# Swapping residues in a nanobody against a Fagaceae mTERF protein

The target is a mitochondrial transcription termination factor (mTERF) family protein from the Fagaceae, or possibly one domain of it.

Target sequence: METEVAPSLGKGGEFQPHLEIAKDGIQAIFGMRGMNKSTWERKVSAYKRWGLSEEEILVAFGRSPHCITASEDKIMRVMGFFINKMGLEPSLIVKCPGLLTYSLEKRLIPRASVIQVLQSEGLVKKDFYLPTVFGCAEELFLKKFVMPYEKEASELLQLYKRKLNFPE

Starting nanobody: QVKLEESGGGLVQAGGSLRLSCAASGRTSSIIDMGWFRQTPGKERELVAAIDAIFDVTHYADSVKGRFTISRDNAKSTVYLQMNSLKPEDTAVYYCAAIGIRPSEDYWGPGTQVTVSS

Folding the sequences together gives this model.
Amino acid sequence: METEVAPSLGKGGEFQPHLEIAKDGIQAIFGMRGMNKSTWERKVSAYKRWGLSEEEILVAFGRSPHCITASEDKIMRVMGFFINKMGLEPSLIVKCPGLLTYSLEKRLIPRASVIQVLQSEGLVKKDFYLPTVFGCAEELFLKKFVMPYEKEASELLQLYKRKLNFPE
Amino acid sequence: QVKLEESGGGLVQAGGSLRLSCAASGRTSSIIDMGWFRQTPGKERELVAAIDAIFDVTHYADSVKGRFTISRDNAKSTVYLQMNSLKPEDTAVYYCAAIGIRPSEDYWGPGTQVTVSS
Repeated sequence: METEVAPSLGKGGEFQPHLEIAKDGIQAIFGMRGMNKSTWERKVSAYKRWGLSEEEILVAFGRSPHCITASEDKIMRVMGFFINKMGLEPSLIVKCPGLLTYSLEKRLIPRASVIQVLQSEGLVKKDFYLPTVFGCAEELFLKKFVMPYEKEASELLQLYKRKLNFPE
Repeated sequence: QVKLEESGGGLVQAGGSLRLSCAASGRTSSIIDMGWFRQTPGKERELVAAIDAIFDVTHYADSVKGRFTISRDNAKSTVYLQMNSLKPEDTAVYYCAAIGIRPSEDYWGPGTQVTVSS
């Protein structure tokens, strides 16, 4: 028998007390790291503007501190890139640790450019795995997403290098 | 081949505004970035602003952040540079650039003079 009664339809369920306890614990941890309450609230507000619920935000913060330590400008630019330019769901982005720490110009755009070409050619599935693409070392990225496509590899590598070095 | 035609330069008083336009024609499907560079006599050409042709993500030189805005129309054939709060230091020839996958696919406009008087 489940002690927490499996999903009763009652609206006064126990999730509210559990959420408040989790919120307080997570907020206390970041307070111990020197983040004051007003900074915490600005970070939460930034993610809410992208359509995340407070519960989703708290889970993301507890799972990956990168979600809250990134600057507000970085949050807006990277979330905007993934949501508005790549069409991804906000909740997917915050589930992937480290994505918010990567340079838009030196990591996200160059690798996304390669992936978009591969998708447009039908060479990879529409559902690419974000940590595999963006989180791996450059050598592994090239080995997985450039070199296997013999006909395309020269142009993919050139595209990648041009994007990586722009604006130079 | 790609041809770039610039317009909108001229003389303006400090604090004023200008809007540069760069119309691209020809085989524009190979363009991966577009941008504006500027050059003063005796100095190297420097990047002012750029826009990624795949994702429309923008980039600015520190000297123009907050004052200049680069944009592109939905047909992706024209790039604009809105220049606000102009300073005498912004005086230069402004060149539009279209960047291809290979250096041989880079194209440059003829340049348009921007002069900011104090």

The site was mostly helical, mixing hydrophobic target residues such as F81, I109 and L159 with charged ones such as R77, R162 and K163. Target loops contributed L104, E105, F166 and P167.

All structures and binding outcomes here were computed by a model, and none was measured. Numbering is sequential along each chain, not by an antibody scheme. Each mutant was made by swapping nanobody residues in the best design so far, then compared with it.

## 1. D33->W, F55->V, I99->N

This mutant scored far below the starting design, and the model could not place it reliably. D33 in CDR1 had formed a salt bridge with target K163, F55 in CDR2 had nestled against target F81, K85, A112, S113 and Q116, and I99 in CDR3 had only grazed the site. Losing a charge or a ring could have hurt, but the effects could not be separated.

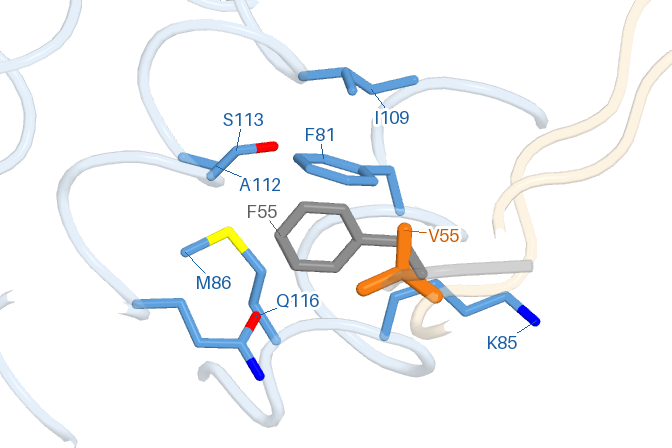
F55->V overlaid on the earlier pose near target F81, I109 and Q116, with the old side chain gray, the new one orange and target residues blue. Throughout, dashed lines are the polar contacts of just the one model drawn; some don't hold up in repeat predictions, and the text doesn't count them.

## 2. F55->E

Alone, this swap was predicted to bind far more weakly, with no dependable pose. It replaced an aromatic ring with a carboxylate, which probably suited the surface around target F81 and A112 poorly, despite target K85 nearby.

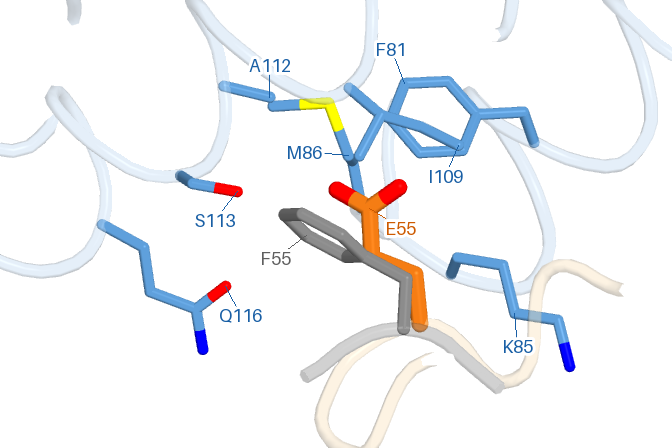
F55->E overlaid on the earlier pose among target F81, K85, I109 and A112.

## 3. D52->Y, A53->T, P103->D

The mutant underperformed badly in silico, and its placement was uncertain. D52 in CDR2 had paired with target K163, while A53 and CDR3's P103 had hardly met the target. The missing acid was one plausible cause, though replacing proline might also have reshaped CDR3.

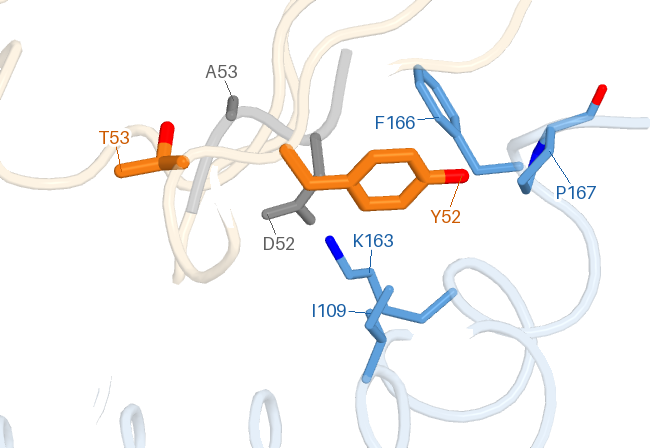
D52->Y and A53->T with target I109, K163, F166 and P167.

## 4. F55->Y, V57->I, R102->I

These swaps scored far below the starting design and yielded no trustworthy complex. In CDR2, F55 gained a hydroxyl, and V57, which had rested against target F81, L104 and I109, grew slightly. In CDR3, R102 gave up the charge that had paired with target E155. No swap could be blamed individually.

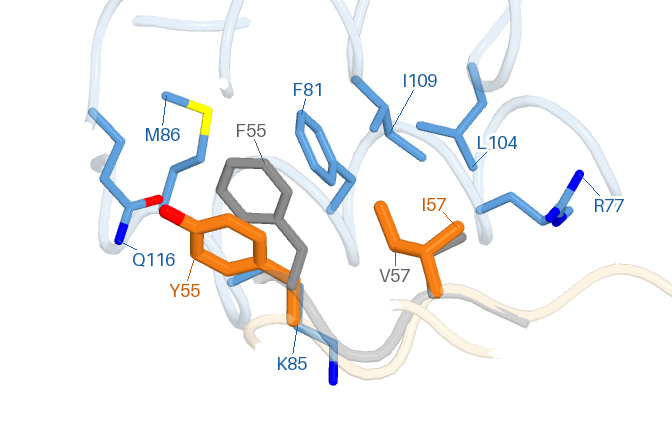
F55->Y and V57->I overlaid on the earlier pose near target F81, L104 and I109.

## 5. V57->L, I101->L, R102->G

Predicted binding was much weaker, and the pose was unresolved. I101 in CDR3 had leaned on target Q158 and made a backbone hydrogen bond to target R162. The leucines preserved hydrophobic character but altered shape, while glycine removed the partner of target E155 and may have loosened the loop.

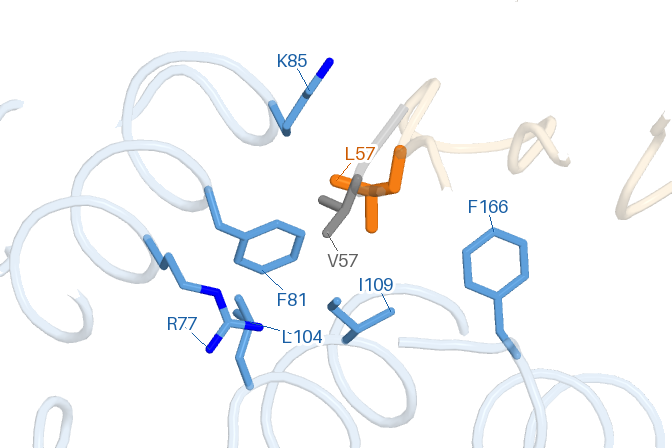
V57->L with target F81, L104 and I109.

## 6. T58->V

This mutant scored level with the starting design, which remained the best design so far. CDR2 position 58 kept its hydrogen bond to target R77 through the backbone, suggesting that the threonine hydroxyl was dispensable. Elsewhere, I32 reached target R162 and I101 reached target E155, while V57 left target L104 and R102 lost its salt bridge.

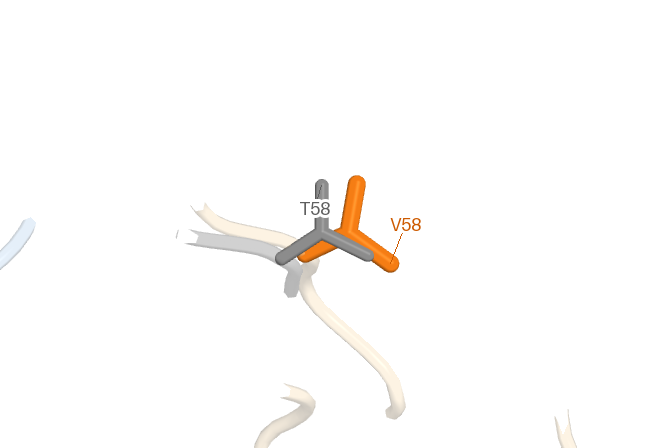
T58->V, with no target residue near enough to be drawn.

## 7. V57->F, T58->E, H59->Y

Together these CDR2 swaps outperformed the starting design in silico, making this mutant the best design so far. F57 kept valine's contacts with target L104 and I109 but exchanged target F81 for E105. Y59 lay against target E105 and F166, whereas histidine had met target P167. E58 lost the backbone bond to target R77 and made no lasting contact, and nearby I54 settled against target S113 and Q116. The larger rings may have covered the surface better, but credit belonged to the combination.

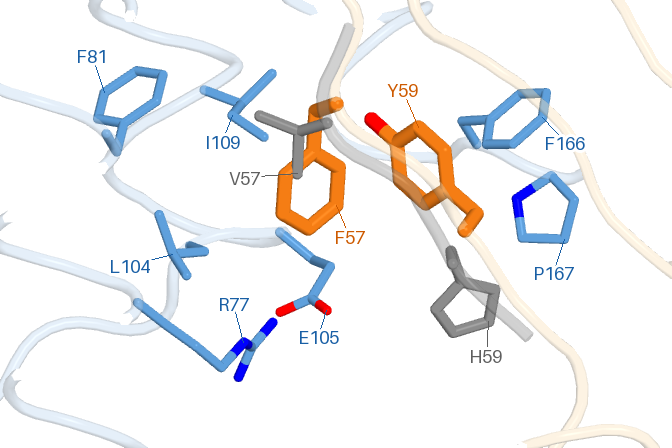
V57->F and H59->Y with target L104, E105, I109 and F166.

## 8. D106->K

The mutant scored far below mutant 7. D106 in CDR3 had formed a salt bridge with target R162, whereas lysine found no stable partner and was probably repelled by the arginine. Y59 also shifted from target E105 toward P167, and D52 picked up target F166.

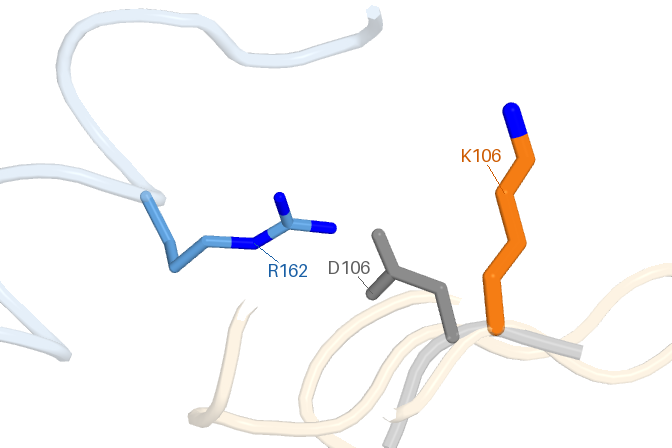
D106->K beside target R162.

## 9. F57->Y

This swap was predicted to bind more tightly than mutant 7 and was carried forward in the best design so far. Tyrosine retained the ring's contacts with target L104, E105 and I109 and added hydrogen bonds to target R77 and E105. A hydroxyl can both donate and accept hydrogen bonds, which probably suited this hydrophobic patch with charged edges.

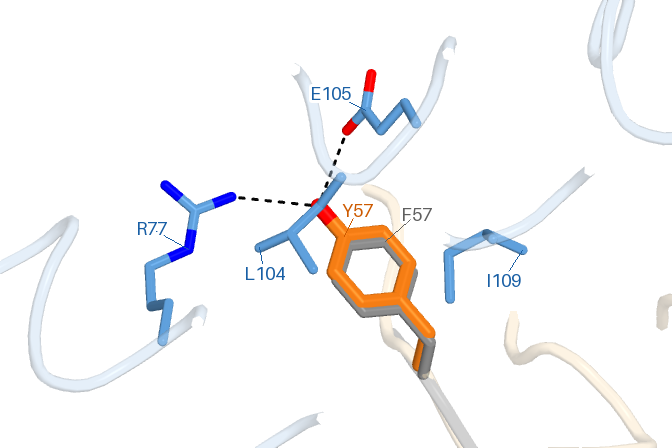
F57->Y with target R77, L104, E105 and I109.

## 10. Y57->I

Against mutant 9, this mutant underperformed heavily in silico. Isoleucine still touched target I109 but met target F81 and K85 in place of L104 and E105, and the hydrogen bonds vanished. Framework residues F37 and L47 also lost contact with target P167 and F166, respectively. Hydrophobicity alone apparently could not replace tyrosine's reach and polar tip.

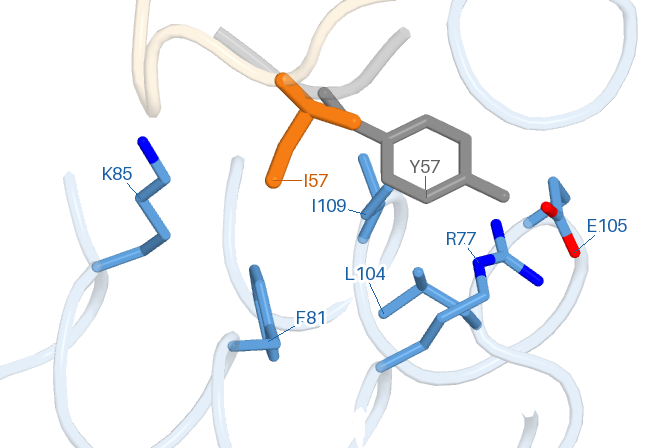
Y57->I with target R77, F81, K85, L104, E105 and I109.

## 11. D33->N, I54->V, G100->D

The result scored far below mutant 9, with no credible placement. Asparagine removed the charge D33 had offered target K163, and valine shortened the side chain lying against target S113 and Q116. G100 in CDR3 had bonded to target R162 through its backbone, possibly leaving little room for a side chain. Any of these could have contributed.

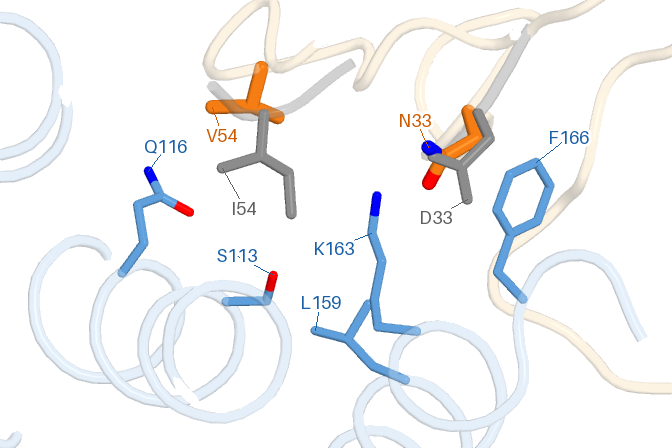
I54->V and D33->N overlaid on the earlier pose near target S113, Q116 and K163.

## 12. I54->F, Y59->H, D106->T

This mutant was predicted to bind much more weakly than mutant 9. F54 kept target S113 but traded Q116 for V117, L159 and K163. H59 returned to target P167, leaving E105 and F166, and T106 only brushed target R162 where aspartate had made a salt bridge. Y57 moved against target F81 and K85 and lost its bond to target R77, while F37 and L47 lost the same contacts as in mutant 10. The losses seemingly outweighed the bulkier ring's new contacts.

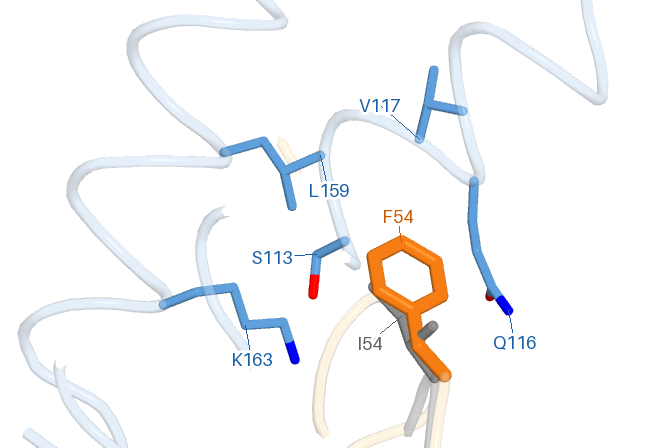
I54->F with target S113, Q116, V117, L159 and K163.

## 13. F55->E

Made this time in mutant 9, the swap underperformed sharply in silico and left the pose undetermined. Here F55 had also touched target I109 and made a backbone hydrogen bond to target K85. The remodelled CDR2 apparently still depended on this ring.

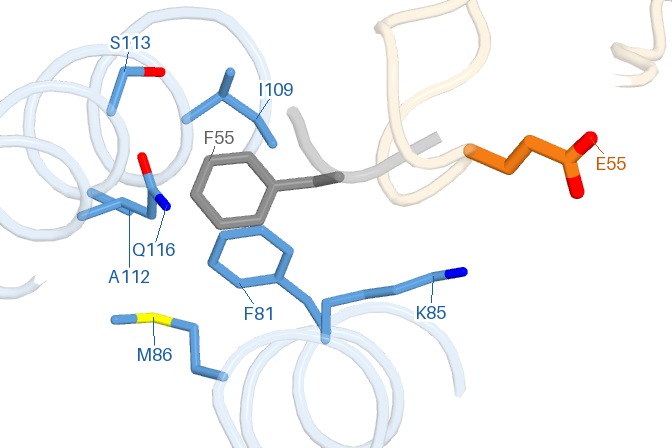
F55->E overlaid on the earlier pose among target F81, K85, I109 and Q116.

## 14. I32->W

Tryptophan scored far below isoleucine, and the model found no convincing arrangement. I32 in CDR1 had fitted against target L159 and K163, with a backbone hydrogen bond to the latter. The much larger indole may have crowded that spot.

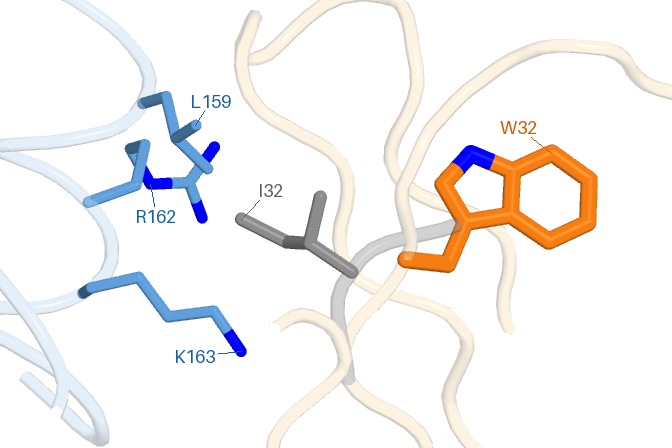
I32->W overlaid on the earlier pose near target L159, R162 and K163.

## 15. F55->D

This mutant was predicted to bind far more weakly than mutant 9 and could not be positioned with confidence. Like glutamate, aspartate put a charge where the ring had contacted target F81, I109 and A112, and it probably left much of that surface uncovered.

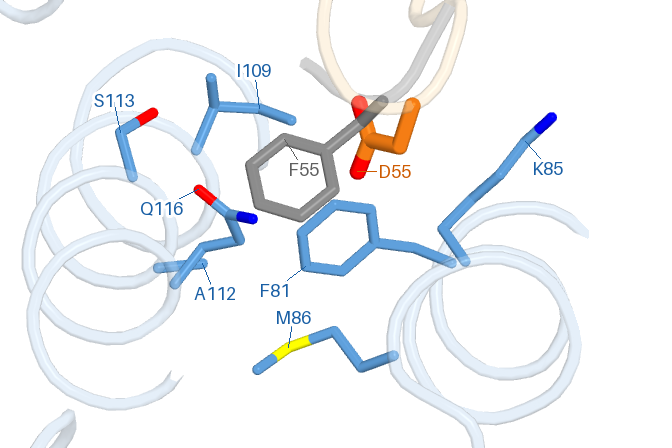
F55->D overlaid on the earlier pose among target F81, K85, I109 and A112.

## What this target wants from a binder

Mutant 9 was the best overall, carrying V57->Y, T58->E and H59->Y. It scored far above the starting design, with a moderately confident predicted interface.

Final nanobody: QVKLEESGGGLVQAGGSLRLSCAASGRTSSIIDMGWFRQTPGKERELVAAIDAIFDYEYYADSVKGRFTISRDNAKSTVYLQMNSLKPEDTAVYYCAAIGIRPSEDYWGPGTQVTVSS

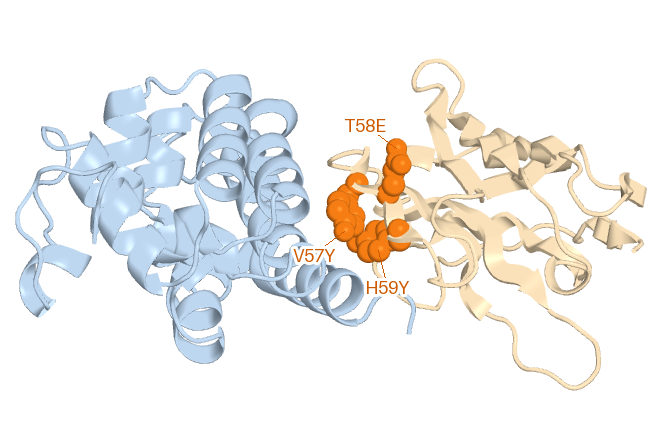
The final complex, with the target pale blue, the nanobody pale orange and side chains that differ from the start as orange spheres.

The predictions favored an aromatic CDR2. Phenylalanine at 55 covered the patch around target F81, I109 and A112. Tyrosine at 57 lay against target L104 and I109 while bonding to target R77 and E105. Y59, against target E105 and F166, arrived in a favorable combination but was never tested alone. Position 58 seemed tolerant.

They also favored keeping an acid at 106 for target R162, and the compact I32 against target L159 and K163. D33 and D52 paired with target K163, and R102 with target E155, though these were only swapped alongside other residues, and mutant 6 lost the R102 bridge at no net cost.

The clearest swaps to avoid, according to the predictions, were an acid at 55, isoleucine in place of Y57, lysine at 106 and tryptophan at 32.